Student: The target is an HTH hxlR-type domain-containing protein from the Bacteroidota/Chlorobiota group.

Its sequence is: MENNLNPAHCPAMDTIALIGGRWKVVILHVLSKHARRFGEISVRVPSISRKVLTEQLKELEADGLISRKQYNELPRKVEYALTEYGESLCPLLAYIAAWTKESVHTRLN

The starting antibody Fv, numbered sequentially along each chain, is: VH: QITLKESGPTLVKPTQTLTLTCTFSGFSLSPRGGYISWIRQPPGKALEWLALIDGSGIQYNNPSLKSRLTVTKDTSKNQVVLTMTNMDPVDTATYYCARVRWSSGFYYWGQGTLVTVSS VL: DIQMTQSPSSLSTSVGDRVTITCRASQGIERALAWYQQKPGKAPKLLIYEASKLRSGVASRFSGSGSGTDFTFTISSLQPEDVATYFCQQSYDYPPTFGQGTKLEIK

Structure prediction before any mutation:
């Protein structure tokens, strides 16, 4: 059922479409700390498969939120990092986390 | 060339409101990246992060000071303004504005302005 | 908040000497650490980010290492212009926090 409580374009829904789903917020949070290799991301995102992580990273890169840099050194290294655009989401994600923490505390009686 | 400069009063009495302006050039704040932060350094003490404002104008304050701080921007003037209420002698510090990337630290700083709070 | 503790608080050494400054975080911060140089009366200058990455235009005698809670900043051969106070800063968790600094002087 379509939500008719959005009578016009809601810019917040564009953000939800961009970062929504089970994985993207966690991946962006993990990368907000510093650049990381695939394996470093994988171990910090519980229950994500290699295939799903690969797909999520490709989507985030295509949306311009992360960048991928391949190094020609031994052993070969690839790092993922937030772009400046991706970094612009960090304060929002921090606020959502703080709001959630306060809301959970309030509900506990 | 990226520059930032703080301006405002150098002496404030206790309980008064401090207003500082950061005027910057060589870049624009955009909704897609870039932040300006306010940081202070009391004489002989560690730097303390106060707040930031993003390219969309949303502020984010240090929780320990959040009720006292307001940060606004005026994009047409390339300015960011810090307002800090109920000043106290312990707030005496050099106040800096800085351009920051979230994951890379504070890579461009103003010269800073010393604000003394005393009767 | 994550507390950053630097050691030593001051250091006096000779031109050409190797300088080592340490920084400890009160919890694991992985590699989310920066080092700054601050000269008297001036703003801090970012030298190193992500624990070990040298900012463009910074002299190669400066380096950083470490991960987790323990970090090291090194000047391989001290130059007269390196007299300053050096600070670490974590960017792992909100709010960002700074070490209290290490004042470096020449004998």
């Amino acid at each position: 059922m379509e939500n008719n409580l959005n009578p016009a374009h809601c810019p917040a829904m564009d953000t939800i479409a961009l970062i929504g789903g089970r994985w993207k917020v966690v991946i962006l949070h993990v990368l907000s700390k510093h650049a990381r290799r695939f394996g470093e991301i994988s171990v910090r995102v519980p229950s994500i498969s290699r295939k799903v992580l690969t797909e999520q990273l490709k989507e985030l890169e295509a949306d311009g939120l992360i960048s991928r840099k391949q190094y020609n050194e031994l052993p070969r290294k690839v790092e993922y990092a937030l772009t400046e655009y991706g970094e612009s989401l960090c304060p929002l994600l921090a606020y959502i986390a703080a709001w959630t923490k306060e809301s959970v505390h309030t509900r506990l009686n | 060339q990226i520059t930032l400069k703080e301006s405002g009063p150098t002496l404030v009495k206790p309980t008064q409101t401090l207003t500082l302006t950061c005027t910057f050039s060589g870049f624009s704040l955009s909704p897609r990246g870039g932040y300006i932060s306010w940081i202070r350094q009391p004489p002989g003490k560690a730097l303390e992060w106060l707040a930031l404002i993003d390219g969309s104008g949303i502020q984010y304050n240090n929780p320990s000071l959040k009720s006292r701080l307001t940060v606004t921007k005026d994009t047409s003037k390339n300015q960011v303004v810090l307002t800090m209420t109920n000043m106290d002698p312990v707030d005496t510090a050099t106040y800096y504005c800085a351009r920051v990337r979230w994951s890379s630290g504070f890579y461009y700083w103003g010269q800073g302005t010393l604000v003394t709070v005393s009767s | 908040d994550i507390q950053m503790t630097q050691s030593p608080s001051s250091l006096s050494t000779s031109v050409g000497d190797r300088v080592t400054i340490t920084c400890r975080a009160s919890q694991g911060i992985e590699r989310a650490l920066a080092w700054y140089q601050q000269k008297p009366g001036k703003a801090p200058k970012l030298l190193i980010y992500e624990a070990s990455k040298l900012r463009s235009g910074v002299a190669s005698r400066f380096s950083g290492s470490g991960s987790g809670t323990d970090f090291t900043f090194t000047i391989s051969s001290l130059q007269p212009e390196d007299v300053a106070t050096y600070f670490c800063q974590q960017s792992y968790d909100y709010p960002p926090t700074f070490g209290q600094g290490t004042k470096l002087e020449i004998k």

Tutor: All structures and binding effects here come from computed models of the complex and assessments of their interfaces, not from measurements.

Student: What does heavy-chain Y60L do?

Tutor: Y60 lies in CDR-H2, and its contacts are unknown because the starting antibody cannot be placed reliably on the target. The mutant is predicted to bind better and becomes the parent sequence. L60 rests against target P91 and A94, a small nonpolar patch on a helix that probably suits leucine better than a bulkier ring with a polar tip.

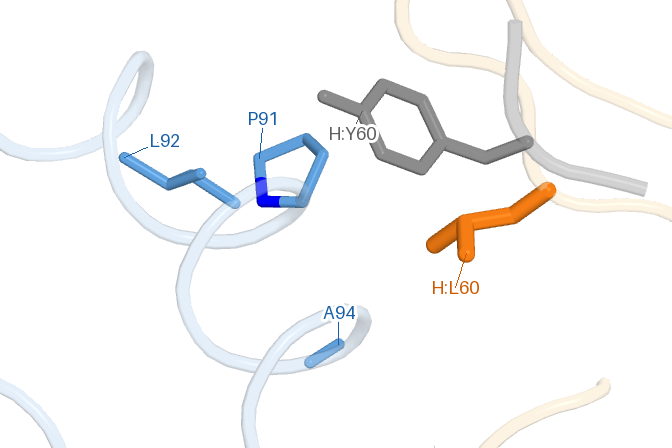
Heavy-chain Y60L with target P91, L92 and A94, showing the old side chain in gray, the new one in orange and target residues in blue. Only one of the repeated predictions is pictured each time, with dashes for its possible hydrogen bonds; the text follows the consensus of the predictions, so the two can differ.

Student: Heavy-chain R99, in CDR-H3, forms a salt bridge with target E84. What about R99N?

Tutor: Predicted binding is about the same, so R99 stays. N99 has no consistent partner, and heavy-chain Y35 loses its packing against target E87 and its hydrogen bonds to the E87 and S88 backbone. These interactions apparently add little net benefit here.

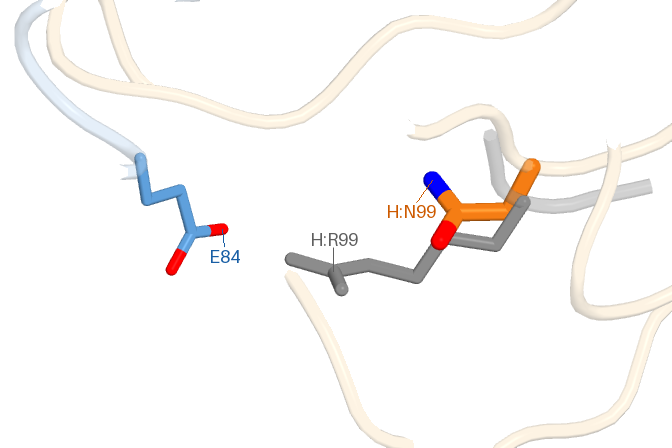
Heavy-chain R99N with target E84.

Student: And heavy-chain L60S, replacing the leucine that meets target P91 and A94?

Tutor: That swap is predicted to weaken binding, and L60 is kept. The antibody's placement becomes uncertain again, so no new contacts can be assigned. Serine is probably too small and polar to cover the patch.

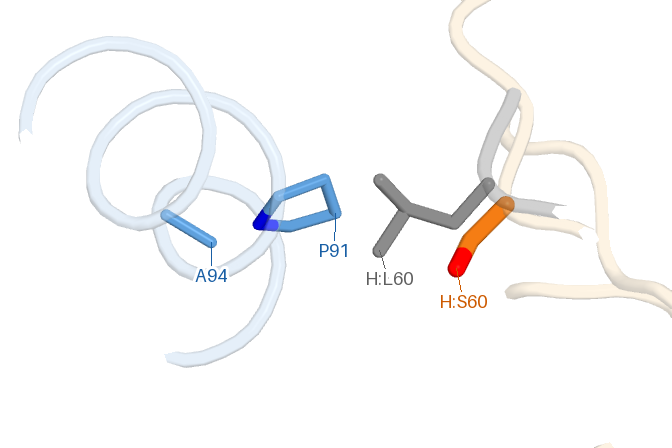
Heavy-chain L60S with target P91 and A94.

Student: Nearby in CDR-H2, heavy-chain I58 lies against target P91 and L92. How does I58L fare?

Tutor: It is expected to bind about as well, and the parent sequence keeps I58. Leucine touches the same residues, suggesting that this hydrophobic surface accepts either branching pattern in a side chain of this size.

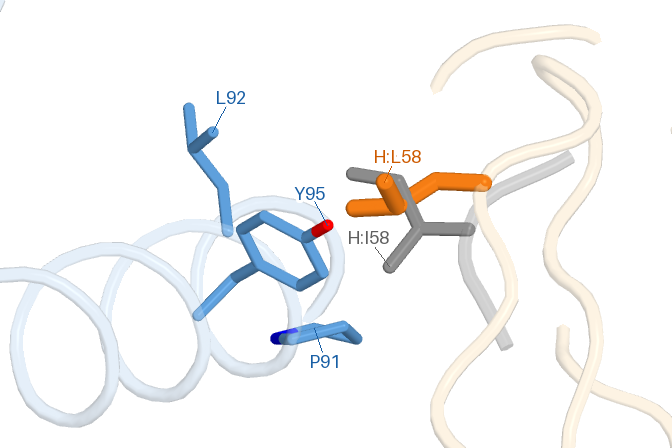
Heavy-chain I58L with target P91, L92 and Y95.

Student: What happens with light-chain Y92E?

Tutor: Y92, in CDR-L3, leans on target K33 and hydrogen-bonds to it through its own backbone. The mutant is expected to be a weaker binder, so Y92 stays. No dependable arrangement of the complex emerges. Although glutamate could in principle pair with lysine, it may be a poor substitute for a broad ring lying along that side chain.

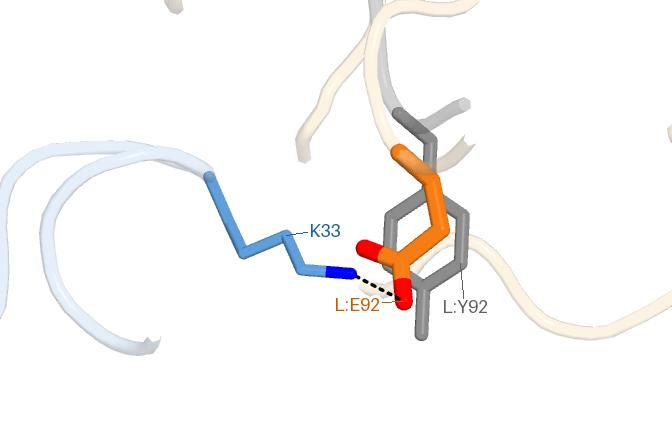
Light-chain Y92E with target K33.

Student: Heavy-chain D54, in CDR-H2, only grazes target S88 and P91. What does D54N change?

Tutor: It is predicted to strengthen binding and joins Y60L in the parent sequence. N54 hydrogen-bonds to the backbone of target S88. Elsewhere, heavy-chain R101 gains a hydrogen bond to the target L82 backbone, while heavy-chain I58 loses its packing against target L92. The likely advantage is that asparagine keeps aspartate's size but sheds the charge and can donate a hydrogen bond to a carbonyl.

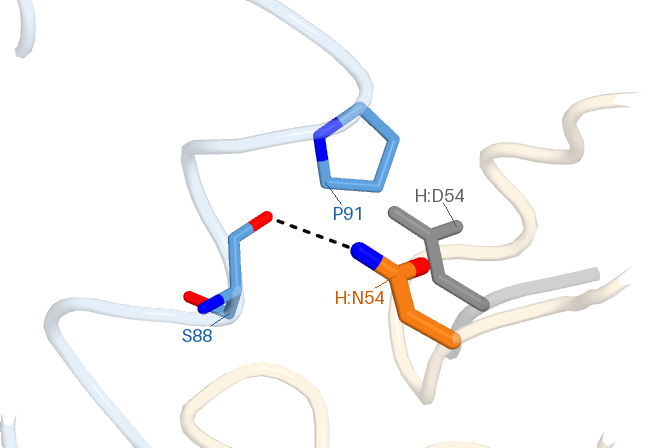
Heavy-chain D54N with target S88 and P91.

Student: How about heavy-chain Y35L?

Tutor: Y35, in CDR-H1, sits against target E87, S88 and P91 and hydrogen-bonds to the E87 and S88 backbone. The mutant is predicted to bind far better, and the swap is carried forward.

L35 itself only brushes target E87 and P91. The gains lie elsewhere: the heavy-chain G34 backbone hydrogen-bonds to target E84, and heavy-chain I58 and L60 settle against target L92 and A94, respectively. A smaller residue may let the surrounding loops seat better, outweighing the tyrosine's own contacts.

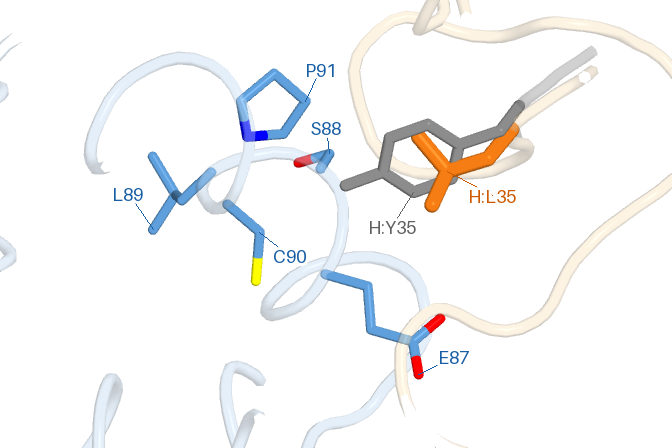
Heavy-chain Y35L with target E87, S88, L89, C90 and P91.

Student: Heavy-chain S103, in CDR-H3, makes glancing contact with target S32, K33, H34 and E87. What does S103T do?

Tutor: Predicted binding is essentially unchanged, so S103 remains. Threonine fits more closely against target S32, K33 and H34, and heavy-chain W102 gains a hydrogen bond to the S32 backbone. There seems to be room for a methyl group, though the added contacts bring no clear advantage.

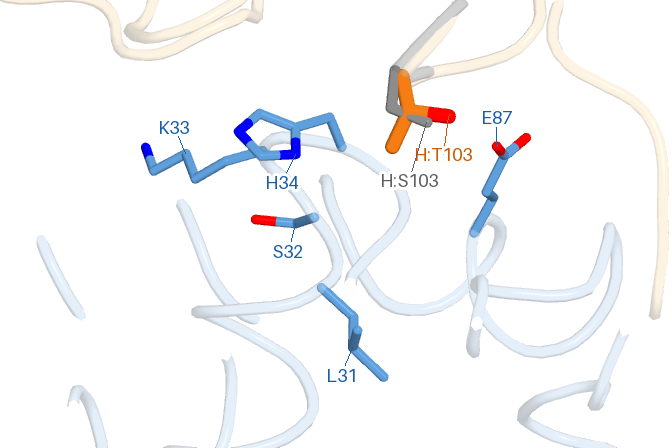
Heavy-chain S103T with target L31, S32, K33, H34 and E87.

Student: Light-chain E30, in CDR-L1, forms salt bridges with target R36 and R44. And with E30D?

Tutor: The mutant is expected to be a comparable binder, and E30 stays. Aspartate keeps those salt bridges and also touches target H34. The arginines can apparently reach a negative charge on either length of side chain.

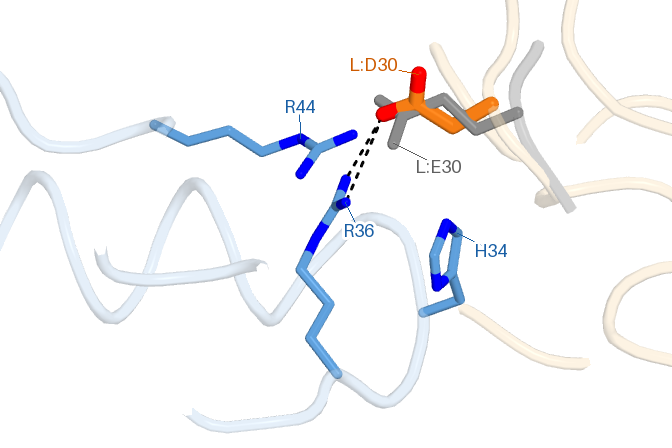
Light-chain E30D with target H34, R36 and R44.

Student: What is the effect of heavy-chain Q59E?

Tutor: Q59, in CDR-H2, uses its backbone to hydrogen-bond to target Y95. The swap leaves predicted binding much as it is and is not adopted. E59 makes the same bond, and the outcome probably reflects how little a backbone contact depends on this side chain.

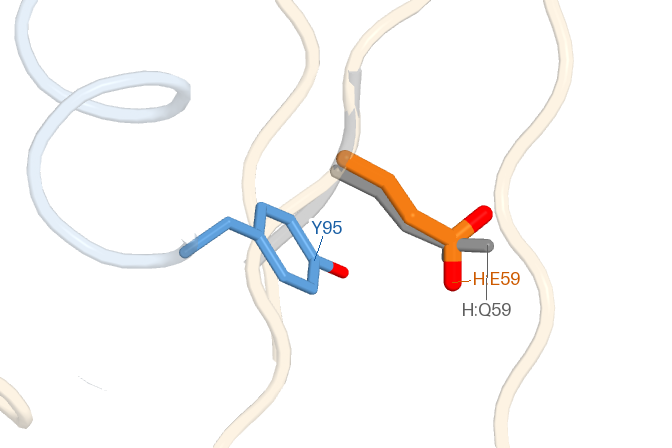
Heavy-chain Q59E with target Y95.

Student: Heavy-chain L52, also in CDR-H2, just reaches target P91. What about L52N?

Tutor: This mutant is predicted to bind worse, so L52 is retained. Asparagine has similarly faint contact with P91, but the bond between the heavy-chain G34 backbone and target E84 disappears. The direct contacts do not explain the result. Leucine may help support the neighboring loops.

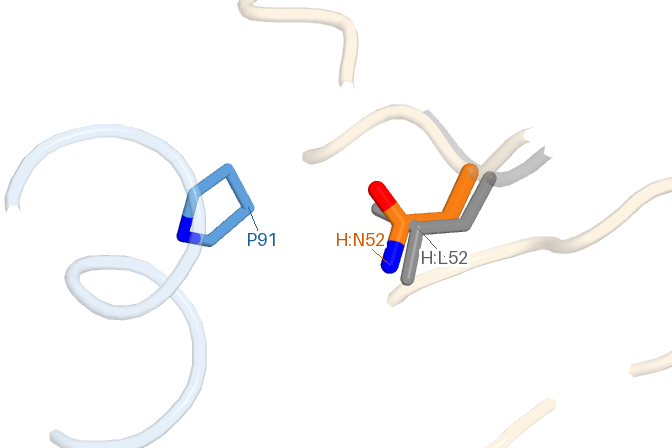
Heavy-chain L52N with target P91.

Student: Back at the serine that skims target S32, K33, H34 and E87, how does heavy-chain S103K fare?

Tutor: It is predicted to weaken binding, and the parent sequence stands. The lysine puts its positive charge close to target K33. Repulsion there probably outweighs any attraction to target E87.

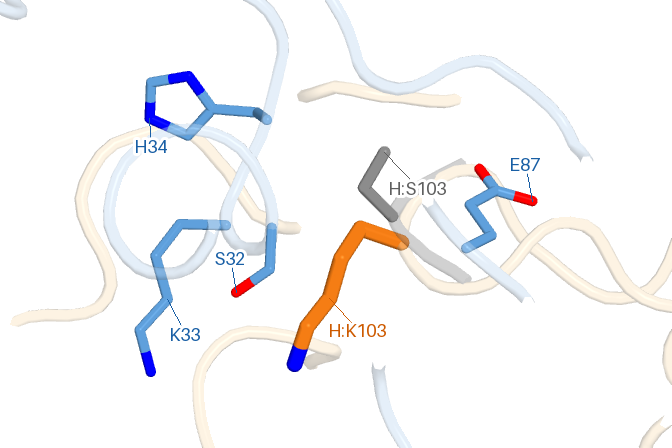
Heavy-chain S103K with target S32, K33, H34 and E87.

Student: Heavy-chain G33, in CDR-H1, has marginal contact with target E84. What does G33H do?

Tutor: The mutant is expected to bind about equally well, so G33 stays. Histidine lies against E84. The loop seems able to accommodate a side chain here, but the extra contact offers no evident benefit.

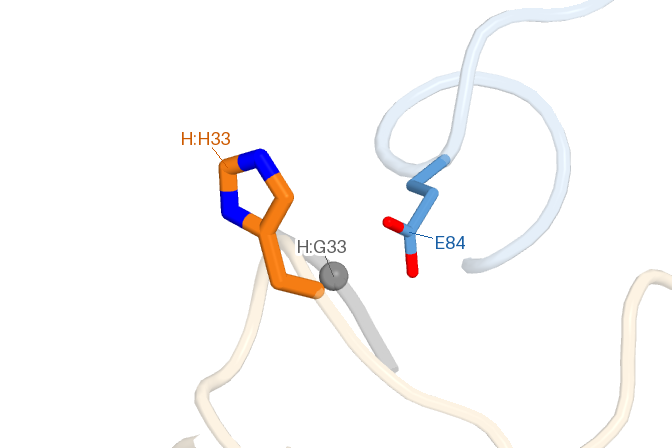
Heavy-chain G33H with target E84.

Student: And heavy-chain L35W, where leucine lightly touches target E87 and P91?

Tutor: That is expected to be a far weaker binder, and L35 is kept. Tryptophan presses against target S88 and P91. Meanwhile, heavy-chain G34 and N54 lose their hydrogen bonds to target E84 and S88, and heavy-chain I58 loses its packing against target L92. Together with the tyrosine result, this suggests that a large ring here keeps its neighbors from seating properly.

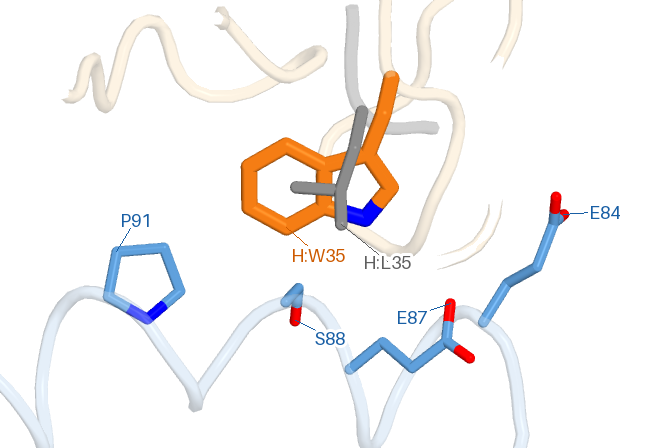
Heavy-chain L35W with target E84, E87, S88 and P91.

Student: What about heavy-chain S103E, at the serine loosely bordered by target S32, K33, H34 and E87?

Tutor: The mutant is predicted to bind worse, so serine stays. Glutamate rests against target H34 but brings its negative charge near target E87. With K33 and E87 both close, either charge probably meets repulsion, which fits the tolerance for small, neutral threonine.

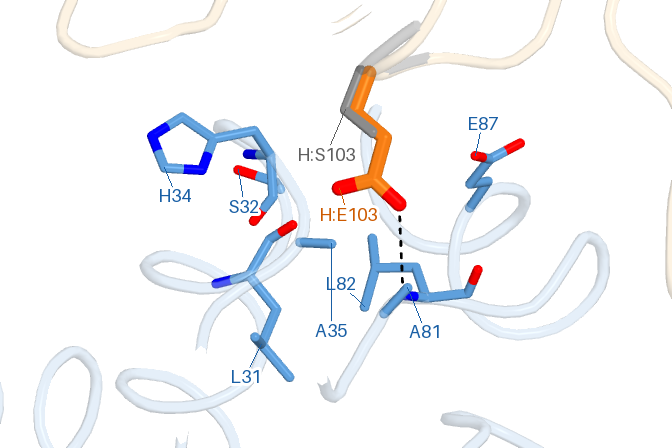
Heavy-chain S103E with target L31, S32, H34, A35, A81, L82 and E87.

Student: Light-chain A32, in CDR-L1, makes slight contact with target K33 and H34. What happens with A32Y?

Tutor: The swap is predicted to weaken binding greatly, and A32 remains. Tyrosine lies against K33 and H34 and hydrogen-bonds to target R36. Heavy-chain L35 also fits more closely against target E87 and P91, and heavy-chain S103 hydrogen-bonds to the target S32 backbone.

However, heavy-chain G34 and R101 lose their hydrogen bonds to target E84 and L82, and heavy-chain I58 loses its packing against target L92. The added bulk may shift the whole antibody into a less favorable fit.

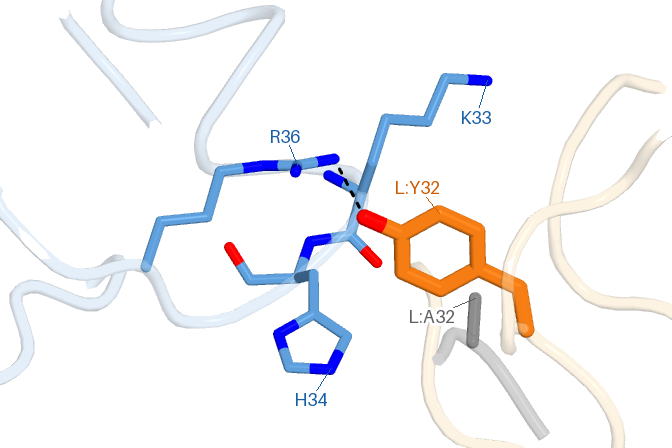
Light-chain A32Y with target K33, H34 and R36.

Student: Which sequence is best overall?

Tutor: The one carrying heavy-chain Y35L/D54N/Y60L, with the light chain unchanged. It is predicted to bind far better than the start, and its interface is modelled with confidence.

Its sequence is: VH: QITLKESGPTLVKPTQTLTLTCTFSGFSLSPRGGLISWIRQPPGKALEWLALINGSGIQLNNPSLKSRLTVTKDTSKNQVVLTMTNMDPVDTATYYCARVRWSSGFYYWGQGTLVTVSS VL: DIQMTQSPSSLSTSVGDRVTITCRASQGIERALAWYQQKPGKAPKLLIYEASKLRSGVASRFSGSGSGTDFTFTISSLQPEDVATYFCQQSYDYPPTFGQGTKLEIK

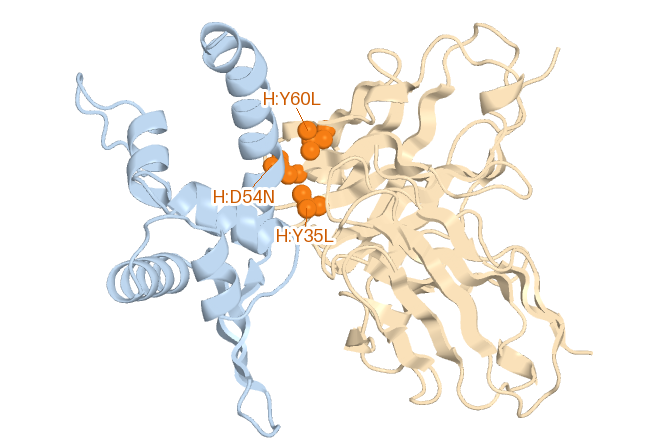
The whole final complex, with the target in pale blue, the binder in pale orange and the side chains of heavy-chain Y35L/D54N/Y60L as orange spheres.

Student: So what does this target want from a binder?

Tutor: The predictions favor medium-sized aliphatic side chains against the helical patch of target P91, L92, A94 and Y95: leucine at heavy-chain 60, and isoleucine or leucine at 58. They also favor asparagine at heavy-chain 54, bonding to the target S88 backbone, and leucine at heavy-chain 35 and 52 despite little direct contact.

Around these, heavy-chain W102 lies against target S32, E87, C90 and P91, while heavy-chain R99 and R101 pair with target E84 and E87, although R99 appears replaceable. The backbones of heavy-chain R32, G34 and Q59 hydrogen-bond to target Y85, E84 and Y95.

The light chain mainly supplies complementary charges. An acidic residue at light-chain 30 meets target R36 and R44, and light-chain R31, K53 and D93 pair with target E40, E79 and K33, though no swap tests those last pairings. Light-chain R31 and E50 also contact target H34, and tyrosine is favored over glutamate at light-chain 92, beside target K33.

The predictions disfavor large rings at heavy-chain 35 and light-chain 32, tyrosine or serine at heavy-chain 60, asparagine at heavy-chain 52, and either charge at heavy-chain 103. Overall, they favor side chains that let the surrounding loops fit, even over those that make more contacts of their own.